The target is a MORN repeat protein from Nocardiopsis: MRRVREEEVEYPDDTYTLLDGDLFTGEVVEYEDGVAVELTTYHEGIAEGPRLSWNEDGQLISQGYMGRLIGAVGPWHEWDRDGNLIREIVFDEAGNIRLIREWDAHGNFSGEEKRKPYRIPRSVRTGDRGPLRWR

The starting binder is a nanobody, numbered sequentially along its chain: EVQLVESGGGLVQPGGSLTLSCAASGSTRGIYQMAWYRQAPGKKRELVAGINPYGNTVYMDSVKGRFTISRDNAKNSVYLQMNSLRAEDTAVYYCAALKFSGLFKEYWGQGTLVTVSS

All structures and binding changes here are computed predictions, not measurements.

## Pro53Ile

The binder's Pro53, in CDR2, has no lasting contact with the target. Is Pro53Ile worth making? Probably, yes: a gain in binding is predicted, and this mutant becomes the working design.

Isoleucine finds no firm partner either, so contacts do not explain the gain. Removing proline's backbone constraint may let the loop settle more comfortably.

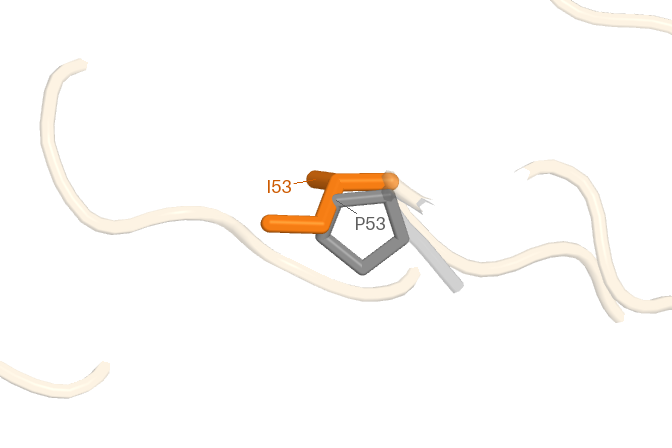
Pro53Ile is shown with the old side chain gray and the new one orange; target residues, blue in close-ups, are too distant to appear here. Dashes in these pictures mark polar contacts in a single prediction; the text counts only contacts that most of the models share.

## Tyr32Leu

In CDR1, Tyr32 rests against the target's Gly71. Is binding better after Tyr32Leu, or not? Better, by prediction, and the mutation is carried forward.

Leu32 lies against the target's Met66, while the binder's Phe100 gains contact with target Ser62 and its Leu98 leaves target Ile97. A compact hydrophobic side chain plausibly suits the nonpolar methionine.

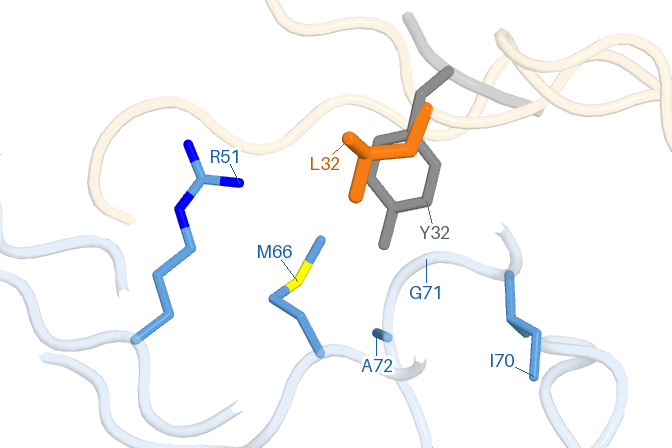
Tyr32Leu is shown with target residues including Met66, Gly71 and Ala72.

## Tyr54Lys

Tyr54, in CDR2, lies against the target's loop residues Thr15, Ile46 and Leu69. True or false: Tyr54Lys costs the binder some binding? True, a loss is predicted, so tyrosine stays.

The binder shifts. Lys54 touches the target's Leu69 and Ile70 and forms a backbone hydrogen bond with Leu69, but misses Thr15 and Ile46. The binder's Asn52 also loses its hydrogen bonds. A flexible, charged chain seems a poor substitute for a broad ring on this largely nonpolar patch.

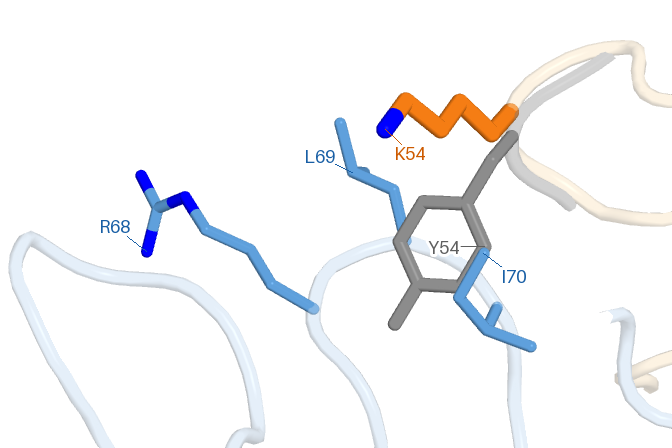
Tyr54Lys is shown with target Arg68, Leu69 and Ile70, the old binder laid onto the new pose.

## Ile53Leu

The binder's Ile53 only grazes the target's Asp14 and Thr15. Is Ile53Leu worth synthesizing for tighter binding? Probably not; predicted binding is about the same, and isoleucine remains.

Leu53 settles against target Thr15 without evident benefit. The position appears to accept either of these similar side chains.

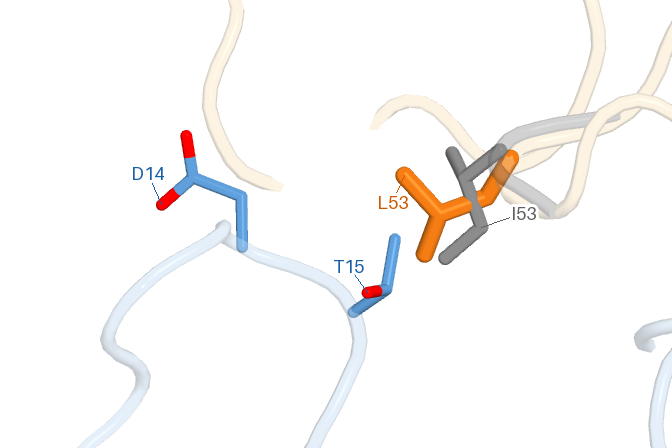
Ile53Leu is shown beside target Asp14 and Thr15.

## Asn52Asp

Asn52, in CDR2, hydrogen-bonds to the target's backbone at Leu69 and Ile70. Would Asn52Asp bind better or worse than the working design? Worse, the prediction says, and it is set aside.

Asp52 merely brushes target Ile70, and the binder changes position. Asparagine's amide can donate hydrogen bonds to backbone carbonyls, whereas charged aspartate cannot, which likely explains why so similar a shape falls short.

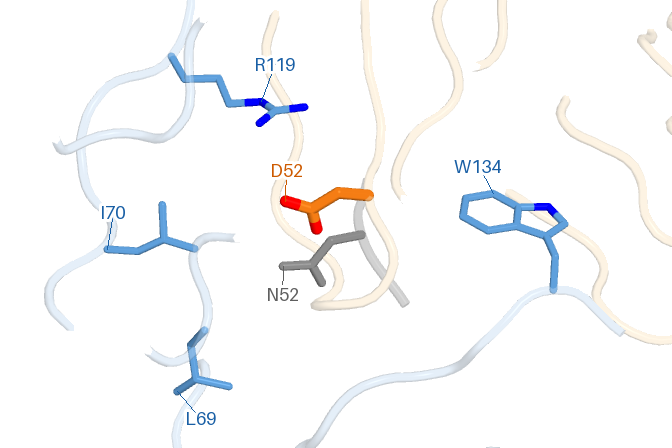
Asn52Asp is shown with target Leu69, Ile70, Arg119 and Trp134.

## Leu103Arg

Leu103, in CDR3, touches the target's strand residues Ile61 and Glu78. Imagine a mutant differing from the working design only by Leu103Arg: how would its affinity compare? Comparable affinity is expected, so leucine is kept.

Arg103 holds both contacts and adds a hydrogen bond to the backbone of target Trp79. Losses elsewhere may offset this, including the contacts of the binder's Gln33 and Leu47 with target Asn96.

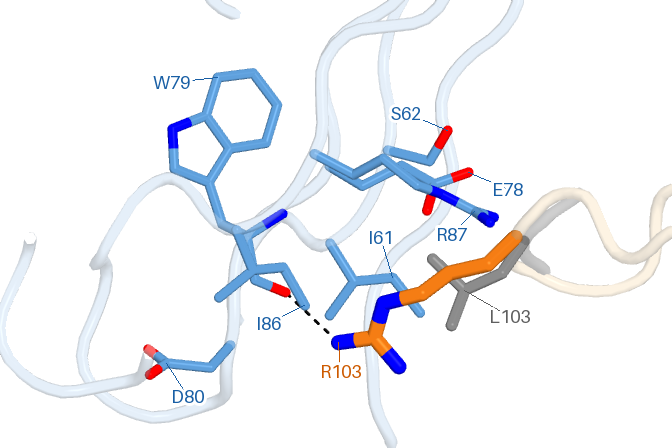
Leu103Arg is shown with target residues including Ile61, Glu78 and Trp79.

## Gly102Asn and Leu103Val

The backbone of the binder's Gly102 hydrogen-bonds to target Ser53, while neighbouring Leu103 meets target Ile61 and Glu78. Is it worth making Gly102Asn and Leu103Val together? Not for binding; no real change is expected, and neither is adopted.

Asn102 keeps the backbone bond and takes over Ile61, while Val103 retains Glu78. The binder's Phe104 loses its backbone bond to target Glu78. The pair seems to cover much the same surface, though their separate effects are unknown.

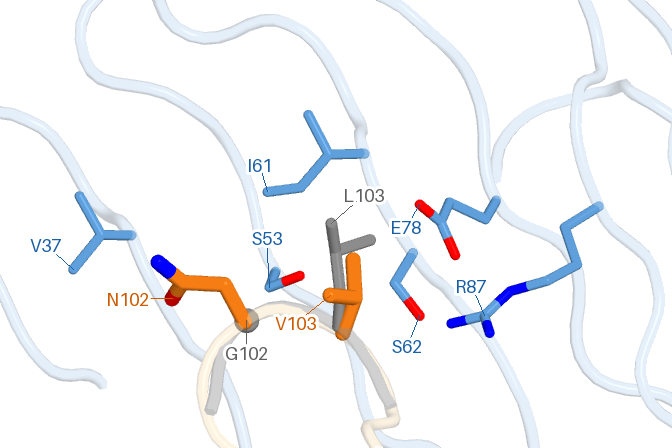
Gly102Asn and Leu103Val are shown with target residues including Ser53, Ile61 and Glu78.

## Phe104Pro

Phe104, in CDR3, nestles among the target's Ala72, Trp76, Ile89 and Phe91, and its backbone hydrogen-bonds to target Glu78 and Arg87. Is binding better after Phe104Pro, or not? It is predicted to be far worse, and phenylalanine stays.

Of those partners, Pro104 keeps only Trp76. Proline is probably too small for this hydrophobic pocket, and it also restricts the backbone and lacks an amide hydrogen to donate. This mutant cannot separate those costs.

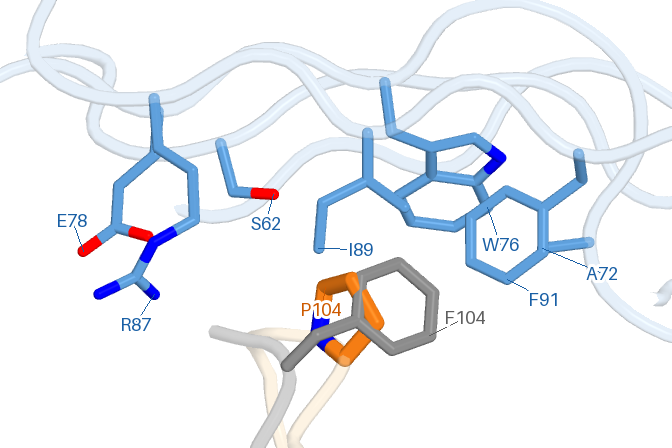
Phe104Pro is shown with target residues including Ala72, Trp76, Ile89 and Phe91.

## Tyr54Val

Return to the binder's Tyr54, spanning target Thr15, Ile46 and Leu69. True or false: Tyr54Val gives up some binding? True, and the predicted loss is large, so the working design stands.

Val54 reaches only Leu69, and the binder's Asn52 loses its bond to that residue. Being hydrophobic is apparently not enough; the side chain seems to need tyrosine's reach too.

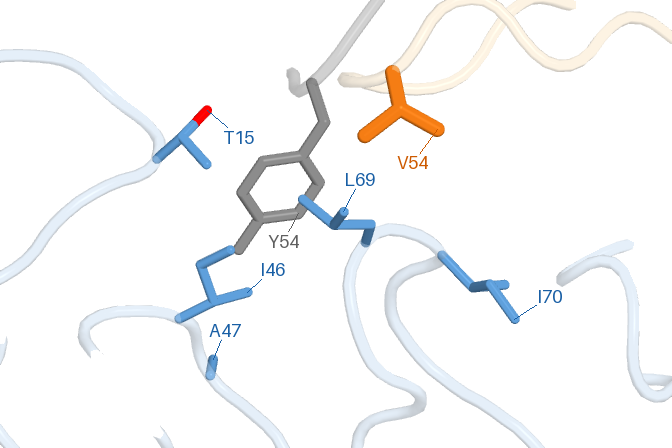
Tyr54Val is shown with target residues including Thr15, Ile46 and Leu69.

## Glu106Met

Glu106, in CDR3, forms a salt bridge with the target's Arg115 and leans on its Ile97. Is Glu106Met worth synthesizing for tighter binding? No, it is predicted to bind worse, and glutamate is retained.

Met106 only skims those partners, and the binder's Gln33 and Leu47 lose contact with target Asn96. Methionine offers length without charge, so the missing salt bridge is the likely cause.

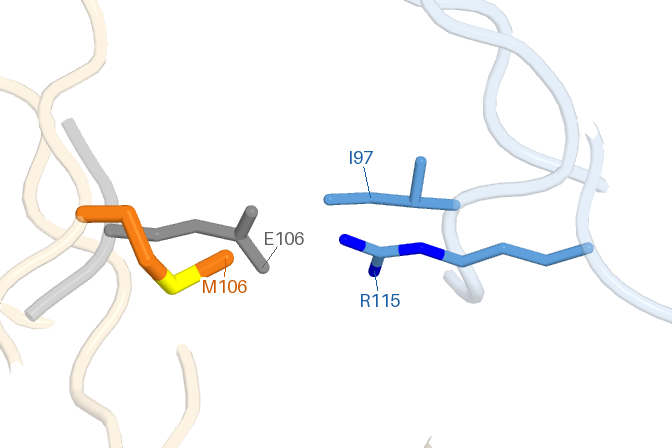
Glu106Met is shown with target Ile97 and Arg115.

## Val58Gln

Val58, in CDR2, makes only glancing contact with the target's loop residues Ala94 and Asn96. Would Val58Gln bind better or worse than the working design? Neither; the prediction is about the same, and the mutation is not kept.

Gln58 sits more closely against Ala94 but forms no steady hydrogen bond. That little extra contact appears to add nothing appreciable.

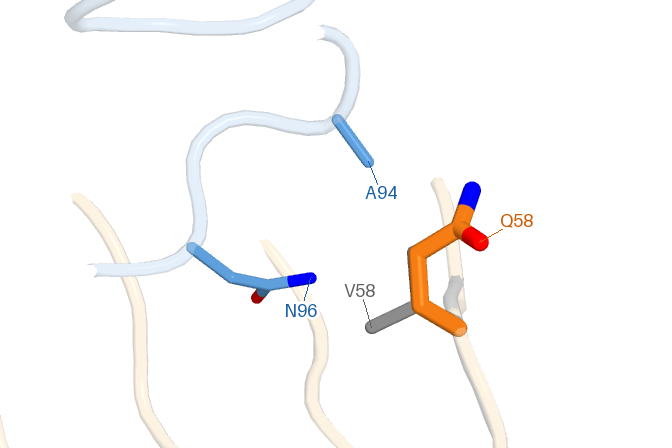
Val58Gln is shown with target Ala94 and Asn96.

## Glu106Asp

The binder's Glu106 both pairs with target Arg115 and touches target Ile97. Imagine changing only this residue, by Glu106Asp: how would affinity compare? Lower affinity is predicted, so glutamate stays.

Asp106 preserves the salt bridge but, being one carbon shorter, no longer rests on Ile97. This suggests that length matters here as well as charge.

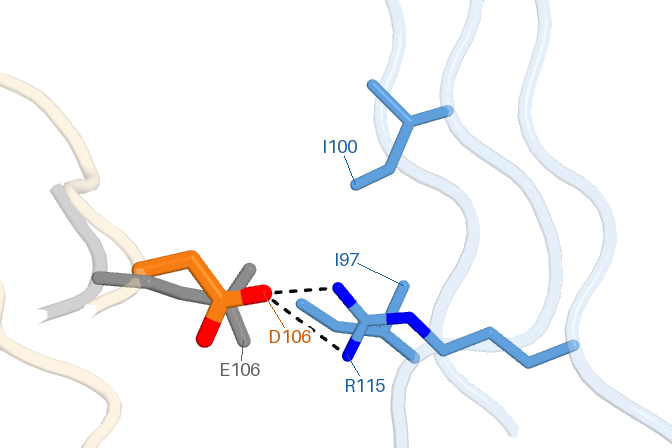
Glu106Asp is shown with target Ile97, Ile100 and Arg115.

## Tyr54Asn

Consider again the binder's Tyr54, set against target Thr15, Ile46 and Leu69. Is Tyr54Asn worth making? Probably not; binding is predicted to fall sharply, and the mutant is dropped.

Asn54 touches Leu69 and hydrogen-bonds to its backbone, but leaves Thr15 and Ile46. The binder's Asn52 and Asn56 lose bonds to target Ile70 and Leu69, respectively. The new polar contacts seem unable to repay these losses.

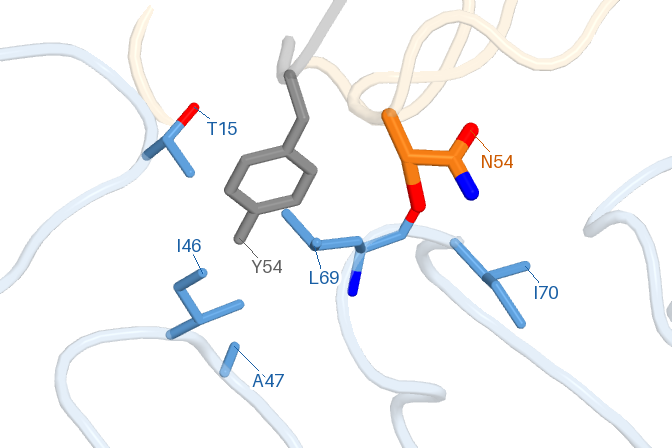
Tyr54Asn is shown with target residues including Thr15, Ile46, Leu69 and Ile70.

## Glu106Ser

The binder's Glu106 still engages target Ile97 and Arg115. Is binding better after Glu106Ser, or not? Not better: it is predicted to be much worse, and the working design is unchanged.

Ser106 has no lasting contact with the target. Methionine keeps length and aspartate keeps charge, but serine offers neither, which may explain its larger penalty.

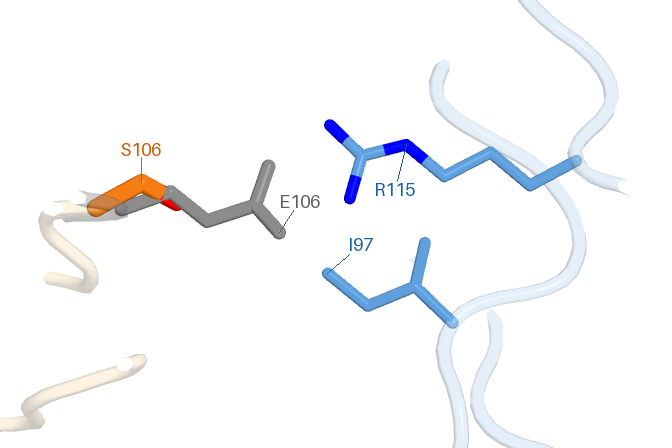
Glu106Ser is shown with target Ile97 and Arg115.

## Tyr54Arg

Tyr54Arg places a long side chain with a flat, charged tip where the binder's tyrosine meets target Thr15, Ile46 and Leu69. True or false: this costs binding? True, a large loss is predicted, and tyrosine remains.

The binder shifts, with Arg54 lying along target Leu69 and Ile70. Like lysine, valine and asparagine, it misses Thr15 and Ile46, pointing to that span as tyrosine's likely contribution. The contacts do not clearly explain why lysine suffers less.

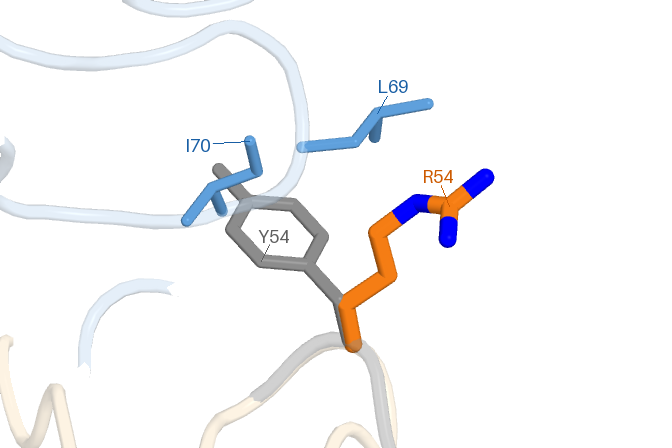
Tyr54Arg is shown with target Leu69 and Ile70, the old binder laid onto the new pose.

## Met34Thr and Val58Asn

Met34, in CDR1, has no steady partner on the target, and Val58, in CDR2, just brushes target Ala94 and Asn96. Is a mutant with Met34Thr and Val58Asn worth synthesizing for tighter binding? Likely, yes: stronger binding is predicted, and both mutations are carried forward.

Asn58 rests on Ala94 and hydrogen-bonds to Asn96, while the binder's Tyr37 gains close contact with target Arg115. Thr34 still finds no partner. Asparagine may place its amide better than the longer glutamine does, but Thr34 could act indirectly, so neither mutation can take the credit alone.

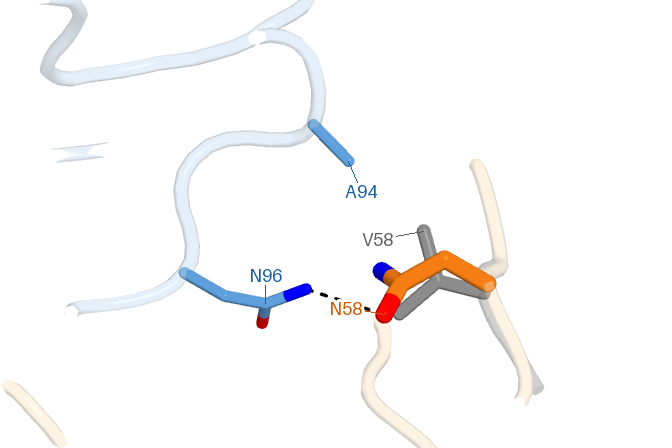
Val58Asn is shown with target Ala94 and Asn96.

## The resulting design

The best design of the series combines Tyr32Leu, Met34Thr, Pro53Ile and Val58Asn. It is predicted to bind far better than the starting binder, with a confidently modelled interface.

Its sequence is: EVQLVESGGGLVQPGGSLTLSCAASGSTRGILQTAWYRQAPGKKRELVAGINIYGNTNYMDSVKGRFTISRDNAKNSVYLQMNSLRAEDTAVYYCAALKFSGLFKEYWGQGTLVTVSS

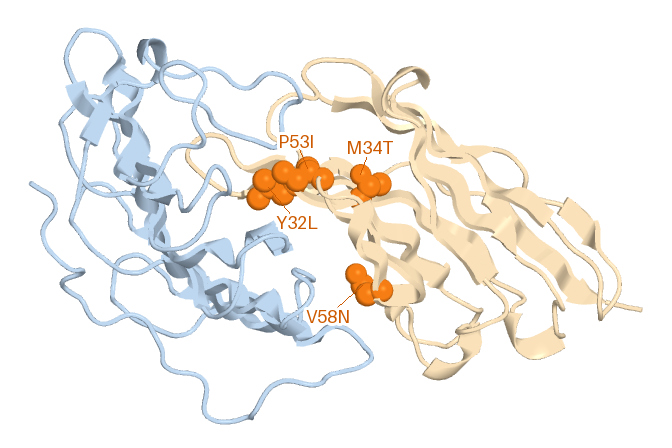
The whole final complex is shown with the target pale blue, the binder pale orange and the side chains that differ from the start as orange spheres.

So what does this target want from a binder? The predictions favor aromatic side chains on its nonpolar patches: the binder's Tyr54 across target Thr15, Ile46 and Leu69, and its Phe104 among target Ala72, Trp76, Ile89 and Phe91. They favor a hydrogen-bond donor at binder position 52, facing the target's backbone, and glutamate at 106, with the charge for target Arg115 and the length for target Ile97. The binder's Tyr37, Leu47 and Phe100 also contribute modelled contacts, though no mutant tests them.

Around this core, the predictions prefer leucine at binder position 32, isoleucine or leucine at 53, and Thr34 together with Asn58, while positions 102 and 103 tolerate the changes tried. They argue against small or positively charged residues at 54, aspartate at 52, proline at 104, and a shorter or uncharged side chain at 106.